# Fitting a minibinder to a sigma-70 region 4 protein

The surface this binder covers is mostly helical, with alanines and leucines lying alongside arginines and glutamates. It belongs to an RNA polymerase sigma factor 70 region 4 type 2 domain-containing protein from Alphaproteobacteria. The 81-residue binder meets it with two helices and their connecting loop.

Target sequence: MGVALDPEEIDRNTAIDGAAAAEAVLTLRSVEEAMKTLSEDHRTILHLVCVEELSYAEAAEVLDVPKGTVMSRLARARLALAERLGIE

Starting binder: SSKEIKKRIYIILLALLPFFYDLRMSLLEAVKRAEEEEEDDDEDDEKLTEEEKKRLEKYAKGAAKTQKKLQKRLEEIEAEL

Folding the sequences together gives this model.
């Protein structure tokens, strides 16, 4: 489901509904931005494993790399995603 | 209306919770697998560094904290709907 909230409408409801509304909207925008700014390689490994649900062995065959390399690249893609989200 | 906006925020939270749950689990799995690679004599030149392992742990905690916050917000809105 796509979410498009008017900035002025968000401001009014944030003042009324408090931190919950602001946190949710800002978090969604952060997720969208993080996904858009990931490198093509990071998006590819995440897509193969998390969306297509390939096993590590299957992803290794698709990418023509060792299975251990799939695991290391997936970890780095997840690090990159977390860093762009700004979660600590 | 205020009720309509609350429903929209509720939908956003329902979408975000699975994302952060999966992110948390994925980061924890990556730490666990990296520790297992240390016990195996694997020749993968792309092995994670100690710095990367610490970052995985740090961000897994951050994802868990975010997940908890969003879950609490979801429950608050559910009580009002």
């Amino acid at each position: 489901m796509g979410v498009a909230l008017d900035p002025e409408e968000i401001d009014r409801n944030t003042a009324i509904d408090g931190a919950a509304a602001a946190e949710a909207v800002l978090t969604l925008r952060s997720v969208e931005e993080a996904m858009k700014t990931l490198s093509e390689d990071h998006r590819t490994i995440l897509h193969l494993v998390c969306v297509e649900e390939l096993s590590y062995a299957e992803a290794a065959e698709v990418l023509d790399v060792p299975k251990g390399t799939v695991m290391s690249r997936l970890a780095r893609a997840r690090l990159a995603l977390a860093e762009r989200l700004g979660i600590e | 209306s205020s009720k309509e906006i609350k429903k929209r925020i509720y939908i956003i939270l329902l979408a975000l919770l699975p994302f952060f749950y999966d992110l948390r689990m994925s980061l924890l799995e990556a730490v666990k697998r990296a520790e297992e690679e240390e016990e195996d004599d694997d020749e993968d030149d792309e092995k994670l560094t100690e710095e990367e392992k610490k970052r995985l742990e740090k961000y897994a905690k951050g994802a868990a904290k975010t997940q908890k916050k969003l879950q609490k917000r979801l429950e608050e809105i559910e009580a009002e709907l």

Every structure and outcome here is computed, and no binding has been measured. Each variant is compared with the reference, the best design so far. Substituted residues are always the binder's, and the partners they contact are the target's.

## 1. I5F

Ile5, in the first helix, rests against target Asn13. The computed result for I5F is tighter binding. Phe5 meets Ala21 instead, and binder Arg73 picks up target Ala19. The larger ring probably reaches a more suitable nonpolar surface. This variant becomes the reference.

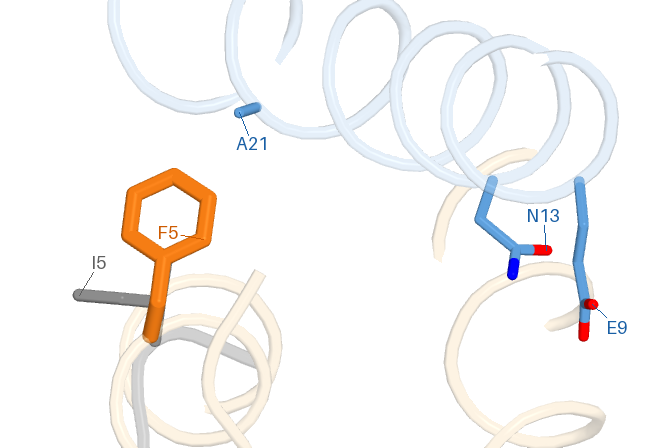
I5F near target Asn13 and Ala21, with the old side chain gray, the new one orange and target residues blue. Each close-up shows one of several predicted models, with close polar atoms joined by dashes; only those that persist from model to model count as bonds in the text.

## 2. L48F and R55E

Loop residue Leu48 touches target Ser72, Ala75 and Arg76, while Arg55, in the second helix, touches Leu79 and forms a salt bridge with Glu83. Introducing L48F and R55E is predicted to lower binding. Phe48 keeps the same partners, but Glu55 puts a negative charge beside Glu83. Repulsion is a likely cause, though neither substitution is tested alone.

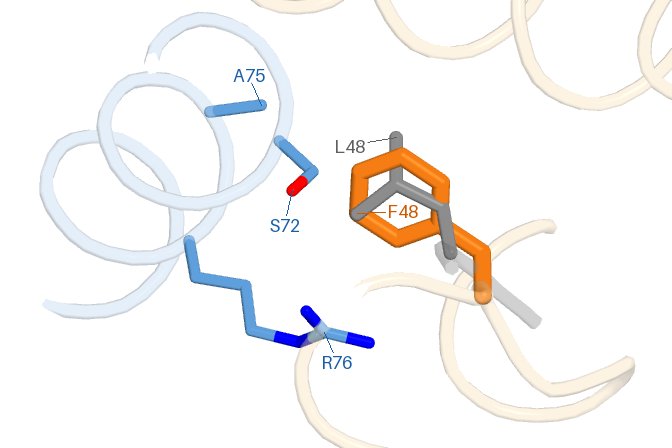
L48F beside target Ser72, Ala75 and Arg76.

## 3. A30V, L48I and K69L

Ala30 and Leu48 both lie against target Ala75, and Lys69 pairs with Glu23. Together, these substitutions are expected to weaken the complex greatly. No reliable bound arrangement emerges, so crowding by the branched side chains and loss of the salt bridge remain guesses.

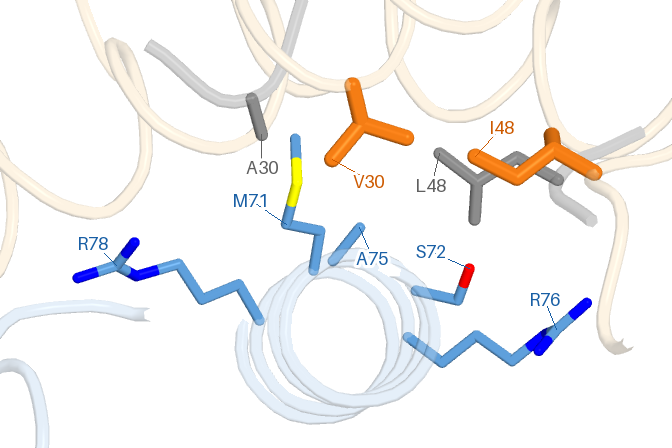
L48I and A30V around target Ser72, Ala75 and Arg76.

## 4. I12L, D44E and E46D

Ile12 touches target Ala24 and Leu28. In the loop, Asp44 hydrogen-bonds to Thr69 and Ser72, while Glu46 pairs with Arg73 and makes backbone hydrogen bonds with Ser72 and Arg76. Computed binding for this variant is much weaker. Leu12 keeps its partners, but Glu44 disengages, Asp46 loses Arg73 and Arg76, and binder Leu16 leaves target Leu28. Side-chain shape and length seem to matter even when charge is conserved.

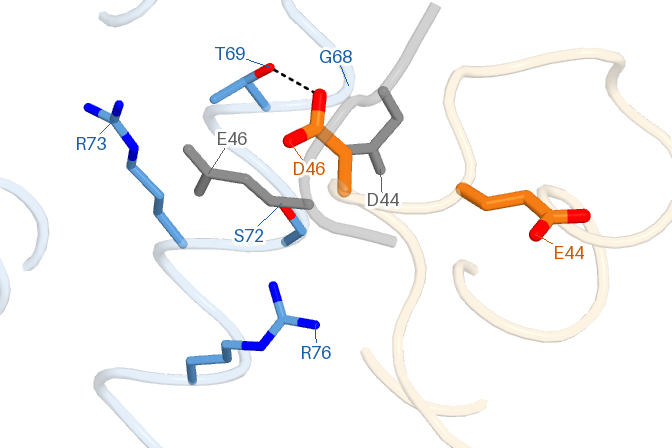
E46D and D44E near target Thr69, Ser72 and Arg73.

## 5. D41E, E46L and L70A

Asp41 has no lasting partner, Glu46 pairs with target Arg73, and Leu70 touches Thr27. Introducing these substitutions is predicted to lower binding sharply. The binder cannot be placed with confidence. Leucine cannot replace the salt bridge of Glu46, and Ala70 offers less packing surface, so either could contribute.

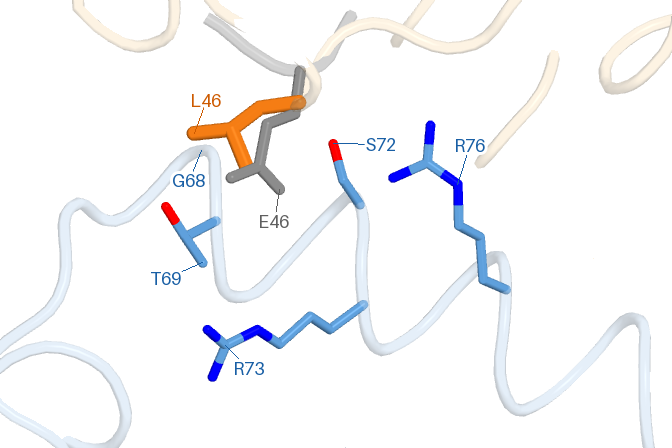
E46L beside target Thr69, Arg73 and Arg76.

## 6. I9L and D40K

Ile9 sits against target Ala21, while loop residue Asp40 makes no stable contact. The pair of substitutions is expected to leave the complex about as strong. Leu9 still meets Ala21 and Lys40 stays free, suggesting that a similar hydrophobic residue serves at position 9. The reference stays.

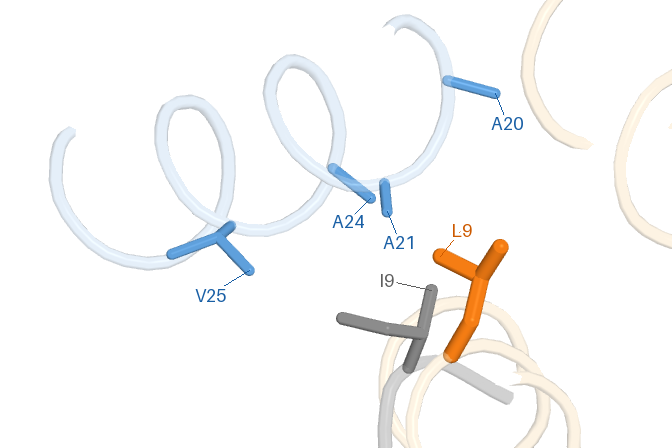
I9L near target Ala21 and Ala24.

## 7. E80Q

Glu80, late in the second helix, lies near the like charge of target Asp17. The computed result for E80Q is essentially unaltered binding. Gln80 hydrogen-bonds to Asp17, but this peripheral contact may be worth little, and the substitution is not kept.

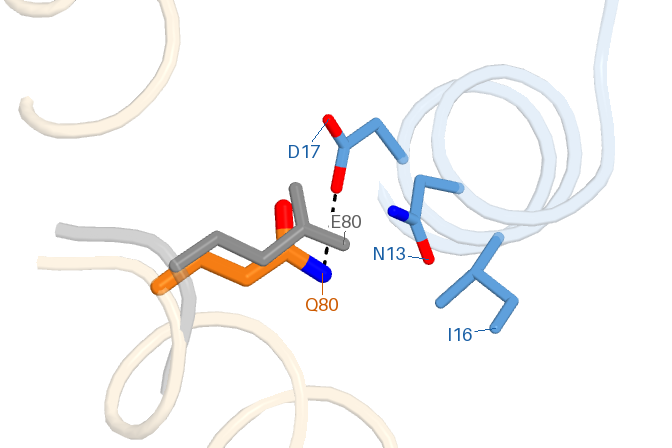
E80Q near target Asn13, Ile16 and Asp17.

## 8. E43P, D44L and E46D

In the loop, Glu43 touches target Pro66, Asp44 bonds to Thr69 and Ser72, and Glu46 pairs with Arg73. Introducing all three substitutions is predicted to lower binding. Pro43 loses contact, Leu44 lies against Gly68 and Met71, and Asp46 pairs with Arg76 instead. The new contacts apparently fail to make up for the old polar network.

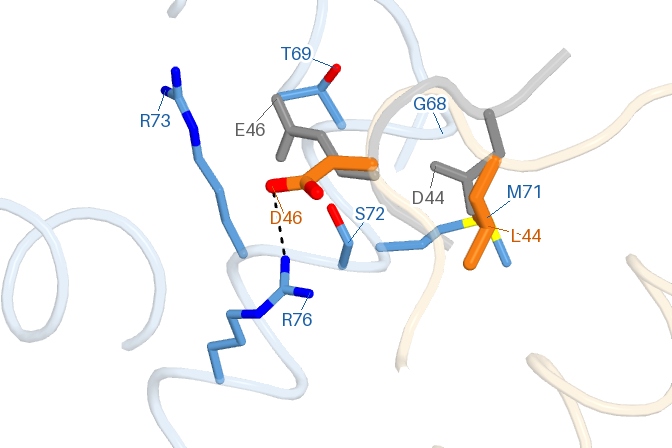
E46D and D44L near target Met71, Arg73 and Arg76.

## 9. E46D

Glu46, which touches target Thr69 and pairs with Arg73, now changes alone. E46D is expected to weaken the complex. Asp46 keeps the backbone hydrogen bonds but loses those partners, and binder Asp44 lets go of target Gly68 and Ser72. In this reference, glutamate's extra reach seems to help seat the loop.

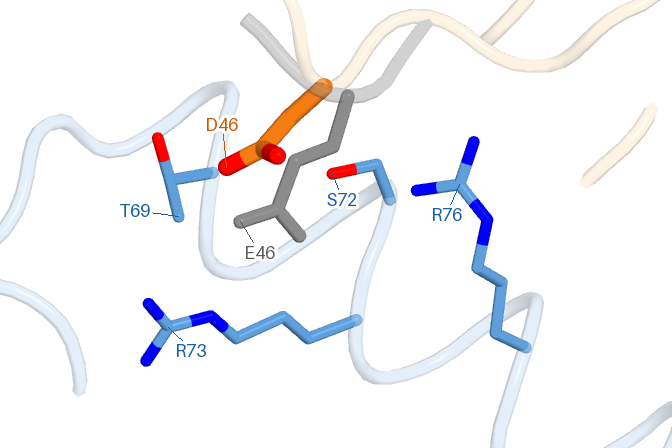
E46D beside target Thr69, Ser72, Arg73 and Arg76.

## 10. L56M and Y59R

In the second helix, Leu56 touches target Ala75 and Leu79, and Tyr59 spreads across Leu79, Ala82, Glu83, Ile87 and Glu88. Computed binding for this pair is tighter. Met56 keeps the same partners, while Arg59 hydrogen-bonds to the backbone of Ile87. Binder Phe20 and Leu23 also gain packing. Arginine may suit this acidic edge, though the credit cannot be divided. Both substitutions join the reference.

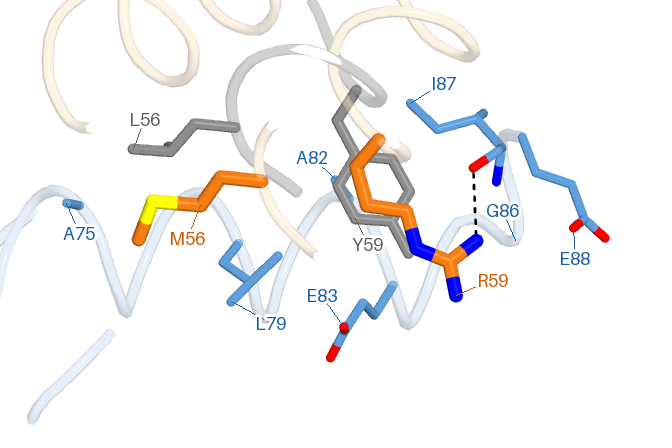
Y59R and L56M near target Leu79, Glu83 and Ile87.

## 11. I9E

Ile9 still rests on target Ala21. Introducing I9E is predicted to lower binding severely. The model finds no dependable placement for the binder. Since leucine is tolerated here, the likely problem is burying a charge against a nonpolar surface.

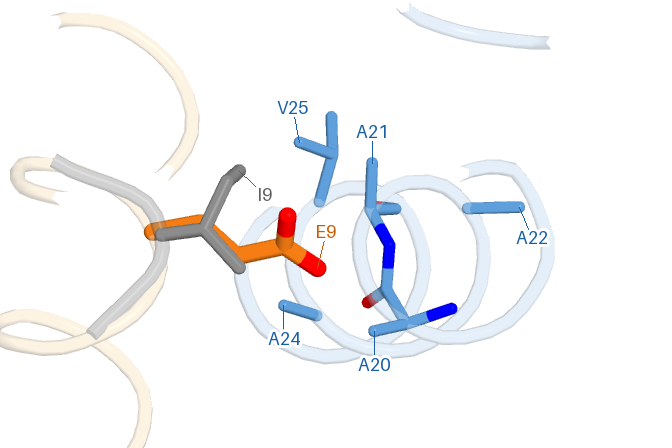
I9E, overlaid on the reference pose, near target Ala21, Ala24 and Val25.

## 12. L16M and D44S

Leu16, in the first helix, contacts target Ala24, Thr27 and Leu28, while Asp44 meets Gly68 and Ser72. These substitutions are expected to weaken the complex greatly. Met16 only grazes Thr27 and Val31, and Ser44 just brushes Ser72. Binder Ile12 and Phe20 also lose packing, which suggests a loosened hydrophobic face, although either substitution could be responsible.

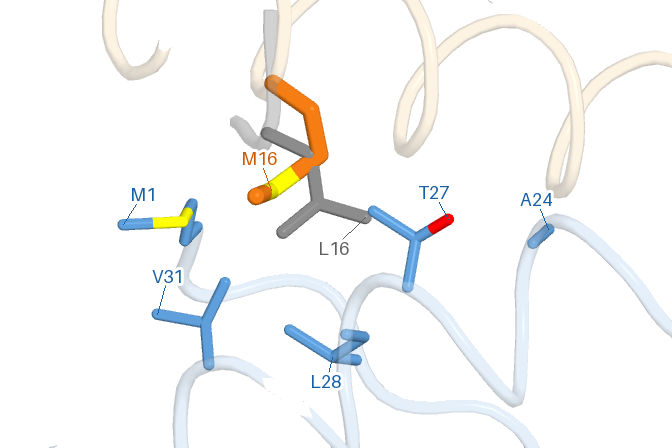
L16M near target Thr27, Leu28 and Val31.

## 13. T66K

Thr66, in the second helix, makes slight contact with target Ile87. The computed result for T66K is much weaker binding. Lys66 finds no lasting partner, and binder Phe20 loses target Val31 and Leu85. A long, charged side chain may disturb nearby packing, outweighing a new salt bridge from binder Arg59 to target Glu83.

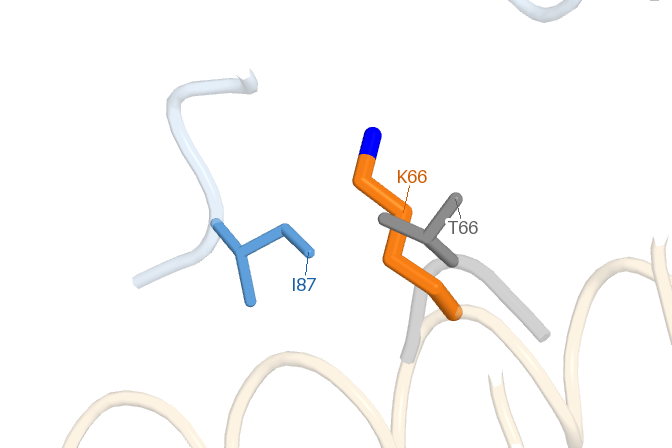
T66K beside target Ile87.

## 14. S2A, S26G and R73L

Ser2 has no stable partner, Ser26 hydrogen-bonds to target Arg78, and binder Arg73 touches Ala20 and pairs with Glu23. Introducing these substitutions is predicted to raise binding. Ala2 stays free, Gly26 hardly reaches Arg78, and Leu73 keeps only Ala20. Binder Asp22 now pairs with target Arg78, and binder Ala30 meets target Ala75. Glycine may make room for Arg78, and leucine may suit Ala20, but neither effect is isolated. All three substitutions are carried forward.

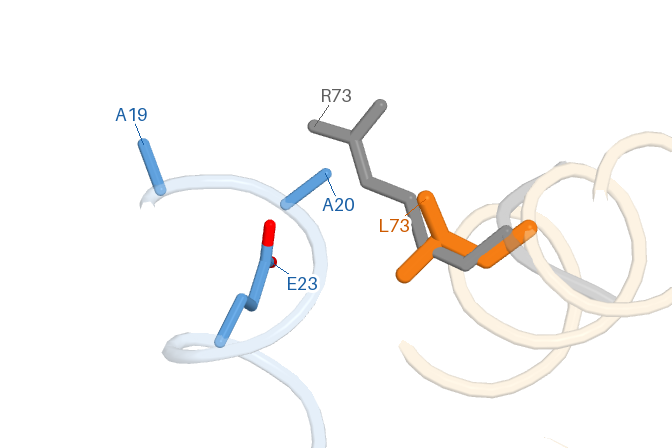
R73L near target Ala19, Ala20 and Glu23.

## 15. A2R, E46D and K69R

Ala2 is free, Glu46 pairs with target Arg73, and Lys69 pairs with Glu23. This set is expected to leave the complex's strength roughly unchanged. Arg2 finds no partner, Arg69 preserves the salt bridge, and Asp46 only hydrogen-bonds to Thr69. The contacts do not explain why the loop's losses are tolerated here. The reference stands.

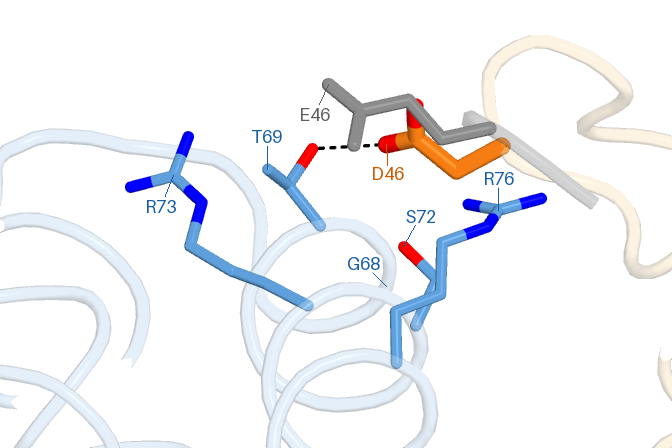
E46D near target Gly68, Thr69 and Arg73.

## 16. E50K

Glu50, early in the second helix, has no persistent contact with the target. Computed binding for E50K is about the same. Lys50 is equally unengaged, which probably explains why reversing the charge matters so little. It is not kept.

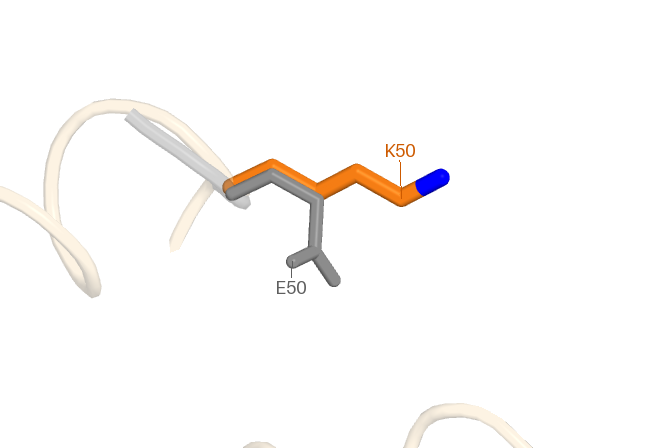
E50K, with no target residue close enough to draw.

## 17. A2R and E46D

Free Ala2 changes together with Glu46, the partner of target Arg73. Introducing A2R and E46D is predicted to leave binding largely intact. Arg2 now touches Ile16, Asp46 touches Ser72, and binder Phe5 gains target Asn13. Either Arg2 compensates for the shorter loop residue, or this reference depends less on Glu46. Neither substitution is kept.

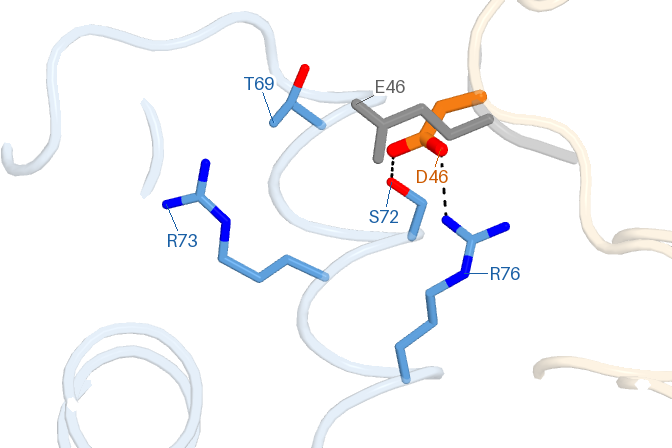
E46D beside target Ser72, Arg73 and Arg76.

## The resulting design

The best design is variant 14, carrying S2A, I5F, S26G, L56M, Y59R and R73L. Its interface is modelled with confidence, and its predicted binding is far better than that of the starting binder.

Final binder: SAKEFKKRIYIILLALLPFFYDLRMGLLEAVKRAEEEEEDDDEDDEKLTEEEKKRMEKRAKGAAKTQKKLQKLLEEIEAEL

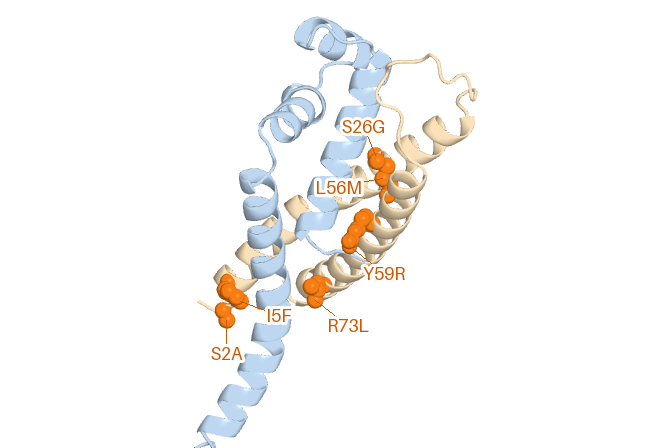
The final complex, with the target pale blue, the binder pale orange and side chains that differ from the start as orange spheres.

## What this target wants

The predictions favor a continuous hydrophobic face on the binder's first helix. Phe5, Ile9, Ile12, Leu13 and Leu16 cover the target from Ala21 to Leu28, and Phe19 and Phe20 reach target Val31 and Leu85. Binder Leu27, Ala30, Leu48 and Met56 supply nonpolar packing around target Ala75 and Leu79.

Around this core, they favor complementary charges. Binder Asp22, Glu46 and Glu52 pair with target Arg78, Arg73 and Arg76, respectively, while binder Arg55 and Lys69 pair with target Glu83 and Glu23. Met56 with Arg59, and Ala2 with Gly26 and Leu73, are supported only as groups.

The predictions argue against glutamate at binder position 9 and lysine at 66. Less directly, they disfavor an acid at 55, methionine at 16 and extensive changes around loop positions 44 and 46, where Glu46 remains the safer choice. Charge reversals appear tolerated at binder positions 40 and 50, which do not engage the target.